The target was a bacterial anti-sigma factor antagonist.

Target sequence: MEIKSNLENGVLHVSIIGAVDNEKAEELKALFQELLQKDFTEAVFDLTYVPFITSSGIGKFLIFYKNVMSKGKKMRVQGINSNLLELFKSIKLDQLFPIEP

Starting minibinder sequence: SNTSGEQQVELAKTKENAELLLYPDGKATIKKFKNLKDKKERKKLKSIMKLLVKSAKEYIANFGGSKRLHEVVDEMQELIDN

Predicted complex (target, then binder):
Amino acid sequence: MEIKSNLENGVLHVSIIGAVDNEKAEELKALFQELLQKDFTEAVFDLTYVPFITSSGIGKFLIFYKNVMSKGKKMRVQGINSNLLELFKSIKLDQLFPIEP
Amino acid sequence: SNTSGEQQVELAKTKENAELLLYPDGKATIKKFKNLKDKKERKKLKSIMKLLVKSAKEYIANFGGSKRLHEVVDEMQELIDN
Repeated sequence: MEIKSNLENGVLHVSIIGAVDNEKAEELKALFQELLQKDFTEAVFDLTYVPFITSSGIGKFLIFYKNVMSKGKKMRVQGINSNLLELFKSIKLDQLFPIEP
Repeated sequence: SNTSGEQQVELAKTKENAELLLYPDGKATIKKFKNLKDKKERKKLKSIMKLLVKSAKEYIANFGGSKRLHEVVDEMQELIDN
């Protein structure tokens, strides 16, 4: 799994490349803690190259959402495949933040 | 942030939403571990189970957890410790 981030005009763009298994979910935790220190108003996650995410990985996104919301910031997800979109909708993540294929 | 009432409603939704995945995943992992005979594969799954327990405990610390989620986490911890 590879993670690239770029902060531009107050928007934090985060690209995740590869599957998010249980070990990679722990790497996400450390990354998300670092990203929360950055001076952004919105975080945009690009999941184009993520074939699947485990429940642990989704839990990390939920914790990130909680922390972003507590700081008055926004997040959204884009570039998500149909299997992941169906999964995110089944647990109603689309009711918390925007999710676009 | 500045709208605590809305945050609490969203946190309640978040608690319910993520648990829909964590509980079945824990149950399936316990079943898989109990059915494994090979010592090498059991050790590998035990390492995965440790990570799942760590993630579930972090979730519970952030959002709280249902009784059934607590029970699944406790069962996984017992299998790890033995």

Every structure and outcome described here was computed, and none was measured in an experiment.

The first mutant, p.Leu21Glu/p.Leu51Glu/p.Leu52Arg, was predicted to impair binding severely. In the starting binder, Leu21 of helix 1 lay against target Ser55, Ile58, Leu87 and Ile91. On helix 2, Leu51 met target Asn22 and Glu23, while Leu52 grazed target Ser55 and Ser56. The mutant could not be placed reliably on the target. A charge among the hydrocarbon side chains around position 21 was a plausible cause, although the replacements were not tested separately.

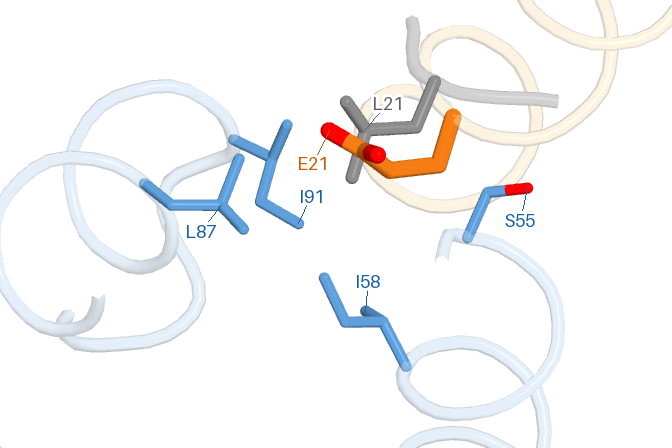
The p.Leu21Glu replacement, laid onto the earlier pose near target Ser55, Ile58, Leu87 and Ile91, with the old side chain gray, the new one orange and target residues blue. Each close-up shows one of several predicted models, with close polar atoms joined by dashes; the text goes by what most predictions agree on, which may be fewer bonds.

With p.Ser1Ala/p.Leu21Lys/p.Asn62Asp, predicted affinity fell sharply, and the starting design remained the running best. Binder Ser1, in a loop, had no lasting contact, whereas Asn62 of helix 2 had touched target Ile63 and hydrogen-bonded to target Lys66. Again no dependable complex emerged. Mutants with either charge at position 21 had now fared badly, consistent with a need for a nonpolar side chain there.

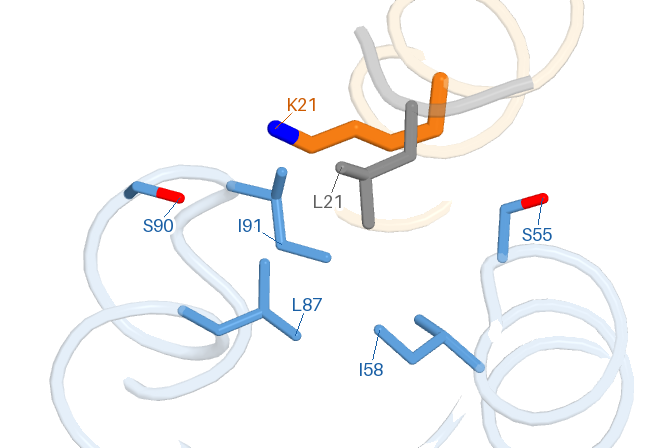
The p.Leu21Lys replacement, laid onto the earlier pose beside target Ser55, Ile58, Leu87, Ser90 and Ile91.

The single replacement p.Asn17Val was predicted to be harmless, but offered no advantage and was not kept. On helix 1, asparagine had hydrogen-bonded to the backbone of target Ile91 and Lys92. Valine gave up those bonds and nestled among target Leu62, Ile91, Lys92, Leu93 and Leu96. Broader nonpolar contact apparently made up for the lost polar interactions.

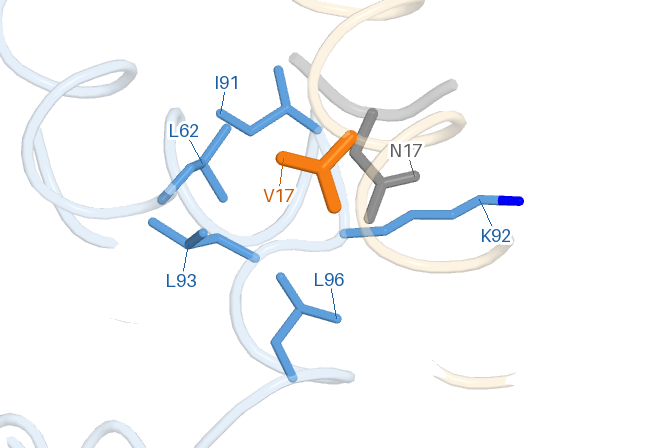
The p.Asn17Val replacement among target Leu62, Ile91, Lys92, Leu93 and Leu96.

Predicted affinity rose greatly with p.Thr14Met/p.Asn17Arg/p.Ile48Asp, which became the running best. On helix 1, Thr14 had touched target Leu62 and Leu96; the longer, flexible methionine reached target Tyr65, Lys66 and Met69 as well as Leu96. Binder Arg17 preserved the hydrogen bonds to the target backbone and added one to target Gln95. On helix 2, Asp48 hydrogen-bonded to target Asn22, which isoleucine had only brushed. Any of these changes could have contributed.

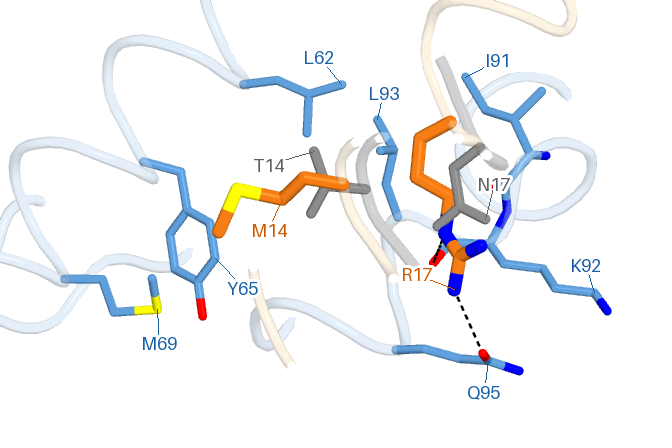
The p.Thr14Met/p.Asn17Arg replacements with target Leu62, Tyr65, Met69, Ile91, Lys92, Leu93 and Gln95.

The mutant p.Ala18Pro/p.Leu20Arg/p.Leu22Ala was predicted to be very harmful. All three sites lay in binder helix 1, where Ala18 had skimmed target Ile58, Gly59 and Leu62, Leu20 had rested on target Ile91, and Leu22 on target Ser55. No reliable bound arrangement was found. Proline lacks the backbone amide hydrogen that a helix uses and may have distorted this one, while removing the leucines probably cost nonpolar contact.

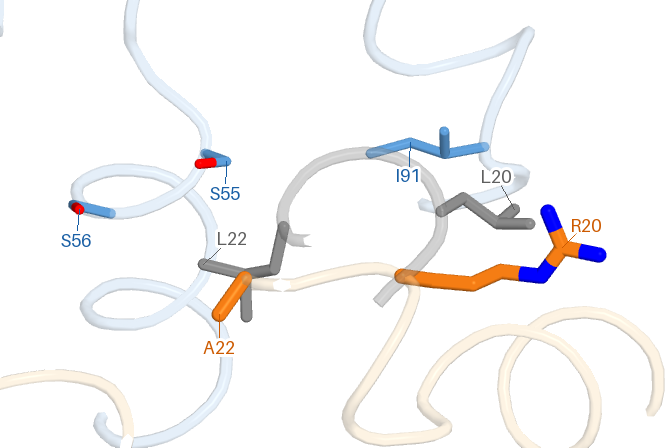
The p.Leu20Arg/p.Leu22Ala replacements, laid onto the earlier pose by target Ser55, Ser56 and Ile91.

For p.Met14Tyr/p.Asp48Tyr/p.Ser55Gln, the prediction was a steep fall in affinity. In the running best, binder Ser55 on helix 2 hydrogen-bonded to target Glu26, Ser56 and Lys60, Asp48 bonded to target Asn22, and Met14 fitted beside target Tyr65 and Met69. Each replacement added bulk, so crowding was a reasonable suspicion, but the mutant gave no trustworthy complex in which to check it.

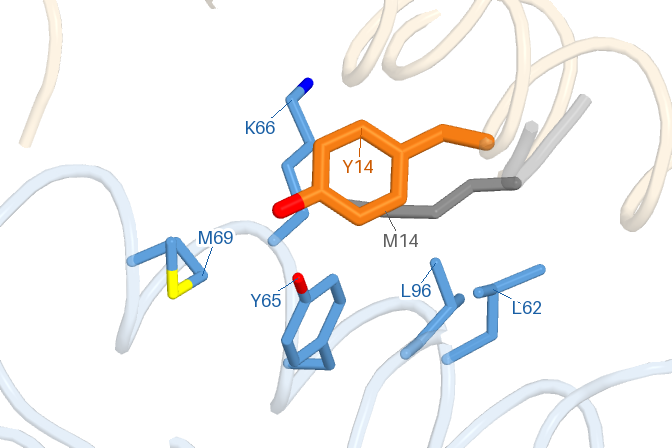
The p.Met14Tyr replacement with target Leu62, Tyr65, Lys66, Met69 and Leu96.

Introducing p.Arg17Val left predicted affinity essentially unchanged, and arginine was retained. Valine again exchanged hydrogen bonds, including the one to target Gln95, for contact with target Leu62, Ile91, Lys92, Leu93 and Leu96. Since it had now matched both asparagine and arginine, the earlier large gain probably owed more to binder Met14, Asp48 or both than to Arg17.

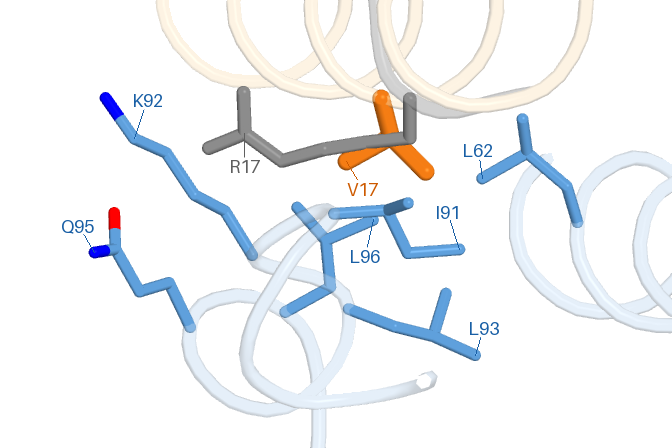
The p.Arg17Val replacement among target Leu62, Ile91, Lys92, Leu93, Gln95 and Leu96.

On its own, p.Asn62Leu was predicted to impair binding greatly. Leucine still lay against target Ile63 and also touched target Lys66, but its side chain could not accept the hydrogen bond that asparagine had received from the lysine. Elsewhere, binder Leu11 lost contact with that lysine, and Met14 with target Leu96. The result suggested that the lysine's charged tip needed a polar partner at binder position 62.

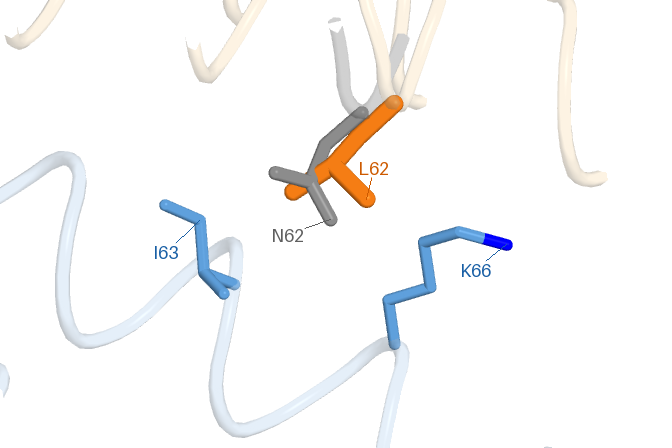
The p.Asn62Leu replacement beside target Ile63 and Lys66.

At the neighboring helix 2 position, p.Phe63Tyr was predicted to be harmful. Both rings contacted target Leu62, Ile63 and Lys66, and tyrosine added hydrogen bonds to the backbone of target Leu62 and Lys66. However, binder Leu11 and Met14 both parted from target Lys66, and Met14 also from target Met69. Making room for the hydroxyl may have disturbed helix 1 more than the new bonds could repay.

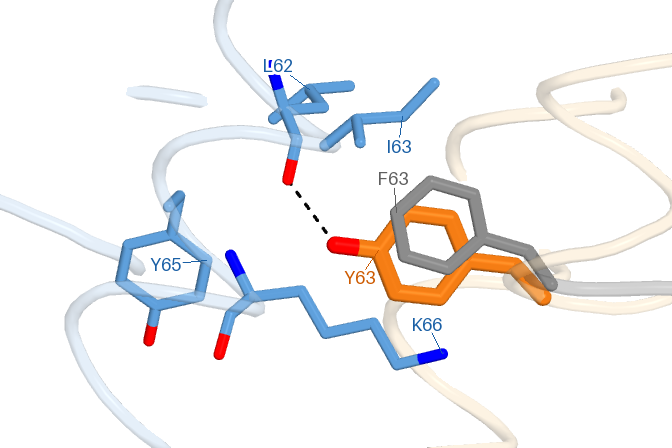
The p.Phe63Tyr replacement against target Leu62, Ile63, Tyr65 and Lys66.

The combination p.Leu52Ile/p.Tyr59Leu/p.Asn62Glu, all in helix 2, was predicted to improve binding substantially and became the running best. Binder position 52 stayed at the margin of the interface. Leu59 settled onto target Gly59 and Ile63, whereas tyrosine had only grazed target Gly59 and Leu62. Binder Glu62 kept the contact with target Ile63 and formed a salt bridge with target Lys66. A closer nonpolar fit and a complementary charge were both likely contributors, though their shares could not be separated.

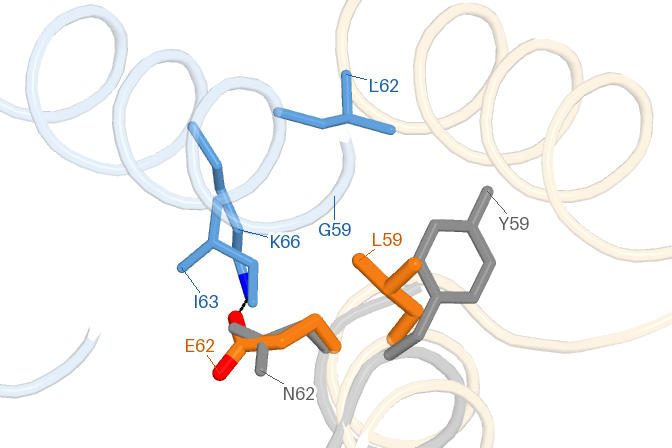
The p.Tyr59Leu/p.Asn62Glu replacements with target Gly59, Leu62, Ile63 and Lys66.

With p.Ile52Leu/p.Ser55Asp/p.Phe63Met, predicted affinity fell. Binder Leu52 made no persistent contact. Asp55 formed a salt bridge with target Lys60 but also brought its negative charge close to target Glu26. Met63 reached the same target residues as phenylalanine had: Leu62, Ile63 and Lys66. Charge repulsion, the loss of a broad, rigid ring, or both could have accounted for the decline.

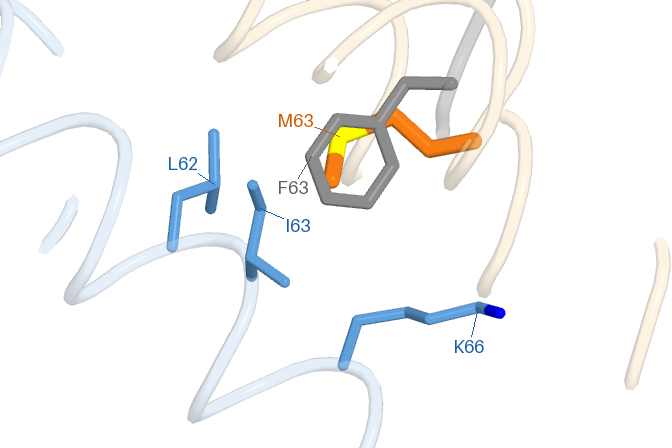
The p.Phe63Met replacement against target Leu62, Ile63 and Lys66.

The replacement p.Thr3Tyr was predicted to be helpful and was carried into the running best. In the binder's N-terminal loop, threonine had made no stable contact, and tyrosine only brushed target Lys66 and Ser70. Nearby, binder Glu10 gained contact with target Tyr65, and Leu11 with target Met69, while binder Glu16 lost a salt bridge to target Lys92. The tyrosine's own contacts hardly explained the gain, which may have come indirectly from the seating of helix 1.

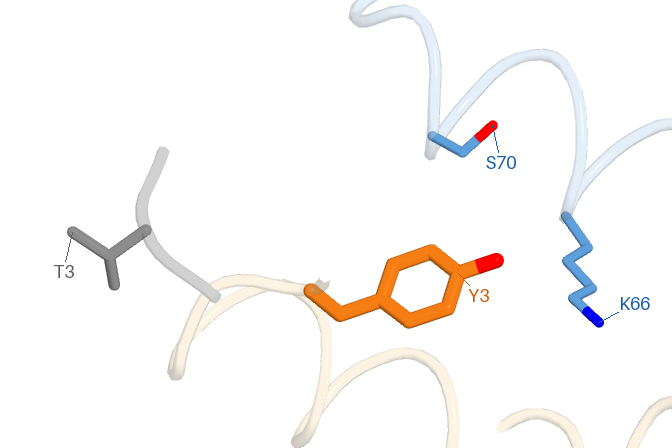
The p.Thr3Tyr replacement near target Lys66 and Ser70, with the old binder laid onto the new pose.

The helix 1 mutant p.Leu11Glu/p.Leu20Phe/p.Leu21Ser was predicted to be highly harmful. Binder Leu11 had lain against target Lys66 and Met69, but glutamate scarcely reached the lysine, despite their opposite charges. Phe20 held on to target Ile91 and lost Lys92. The small, polar Ser21 made only glancing contact with target Ser55, Ile58 and Ile91. Thinner nonpolar packing along the helix was the likely cost.

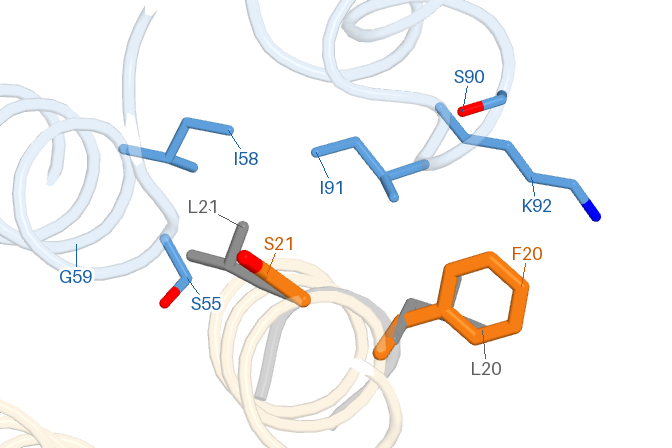
The p.Leu20Phe/p.Leu21Ser replacements with target Ser55, Ile58, Gly59, Ser90, Ile91 and Lys92.

After p.Met14Trp/p.Asp48Leu/p.Lys54Arg, predicted affinity dropped far below that of the running best. Binder Trp14 reached target Leu96 but gave up Met69, and binder Glu10 lost its hydrogen bond to target Tyr65, perhaps because the large ring displaced its surroundings. Leu48 touched target Asn22 without hydrogen-bonding to it. On helix 2, Arg54 preserved the salt bridge to target Glu26 but not lysine's close packing there. No single loss could be assigned the blame.

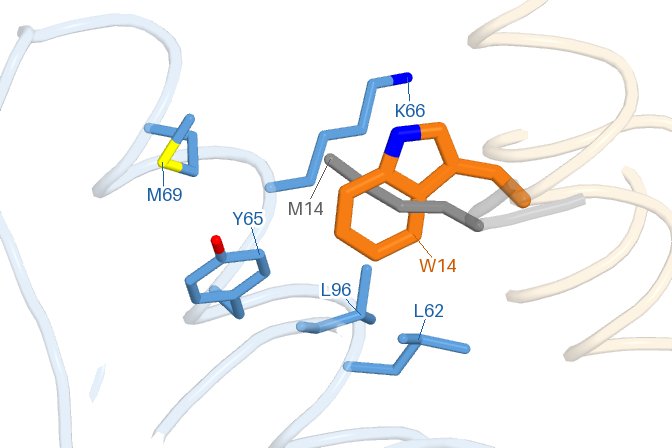
The p.Met14Trp replacement among target Leu62, Tyr65, Lys66, Met69 and Leu96.

Together, p.Leu21Met/p.Asp48Thr/p.Leu59Tyr were predicted to impair binding strongly. Binder Met21 kept leucine's partners and added target Leu87, so its contacts did not explain the result. Thr48 lost the hydrogen bond to target Asn22, and Tyr59 left target Gly59 and only skimmed Ile63. Both undid interactions acquired in earlier improvements, making them plausible sources of the decline.

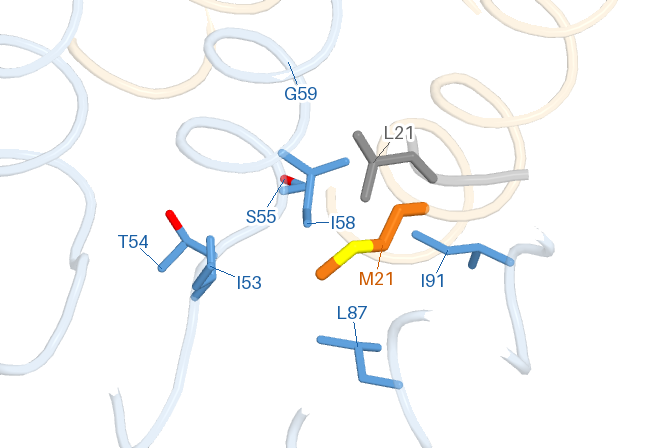
The p.Leu21Met replacement with target Ile53, Thr54, Ser55, Ile58, Gly59, Leu87 and Ile91.

The replacement p.Ala18Ile was predicted to be neutral and was not adopted. From helix 1, isoleucine pressed against target Leu62, which alanine had only just reached, but binder Met14 lost its contact with the same leucine. One nonpolar contact seemed simply to have replaced another.

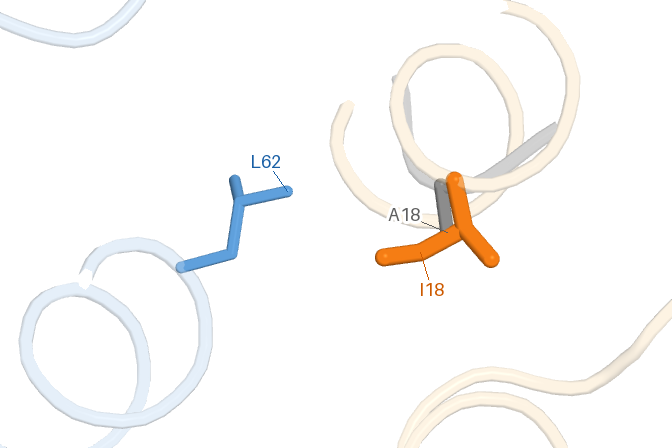
The p.Ala18Ile replacement beside target Leu62.

With p.Glu10Gly/p.Leu21Gln/p.Glu62Asp, predicted affinity fell steeply. Glycine at binder position 10 removed the hydrogen bond to target Tyr65 and the contact with Met69, and may also have loosened helix 1. Gln21 touched target Ser55 but no longer Ile58 or Ile91. Asp62 retained a backbone hydrogen bond to target Lys66 without the salt bridge, suggesting that glutamate's extra length mattered for that pairing.

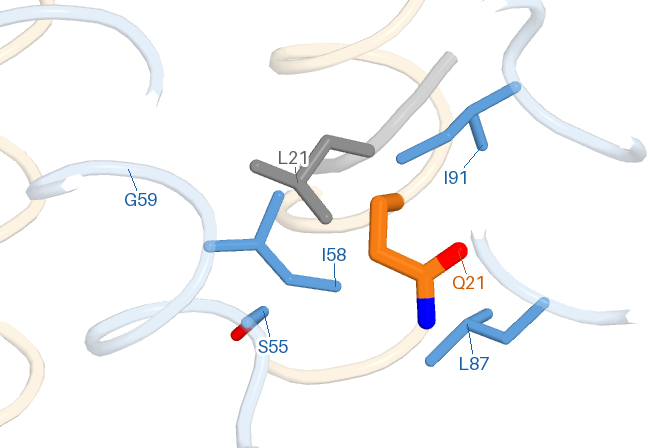
The p.Leu21Gln replacement with target Ser55, Ile58, Gly59, Leu87 and Ile91.

The best design overall was p.Thr3Tyr/p.Thr14Met/p.Asn17Arg/p.Ile48Asp/p.Leu52Ile/p.Tyr59Leu/p.Asn62Glu. Its interface was modelled with confidence, and its predicted affinity stood far above that of the start.

Final sequence: SNYSGEQQVELAKMKERAELLLYPDGKATIKKFKNLKDKKERKKLKSDMKLIVKSAKELIAEFGGSKRLHEVVDEMQELIDN

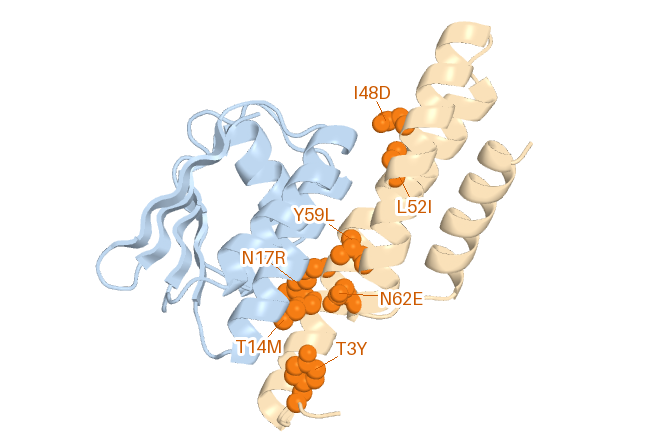
The whole final complex, with the target pale blue, the binder pale orange and side chains that differ from the start as orange spheres.

The predictions favored a binder that covered the target's nonpolar patches with two helices and paired the polar groups around them. On helix 1, they favored leucine at position 21 against target Ile58 and Ile91, flexible methionine at 14 by target Tyr65 and Met69, and supporting leucines at 11 and 20. On helix 2, they favored leucine at 59 over target Gly59 and Ile63, and phenylalanine at 63 against target Leu62, Ile63 and Lys66. The preferred polar partners were binder Glu62 for target Lys66, Asp48 for target Asn22, Lys54 for target Glu26, and a small, neutral Ser55 between target Glu26 and Lys60. Binder position 17 accepted either hydrogen bonding or nonpolar packing, position 18 accepted alanine or isoleucine, and tyrosine was favored at 3.

Single replacements argued against leucine at binder position 62 and tyrosine at 63. Combined replacements argued, less specifically, against charged or polar residues at 21, large rings at 14, proline within helix 1 and loss of the hydrogen bond at 48. A new contact often brought no predicted benefit when it displaced existing ones nearby.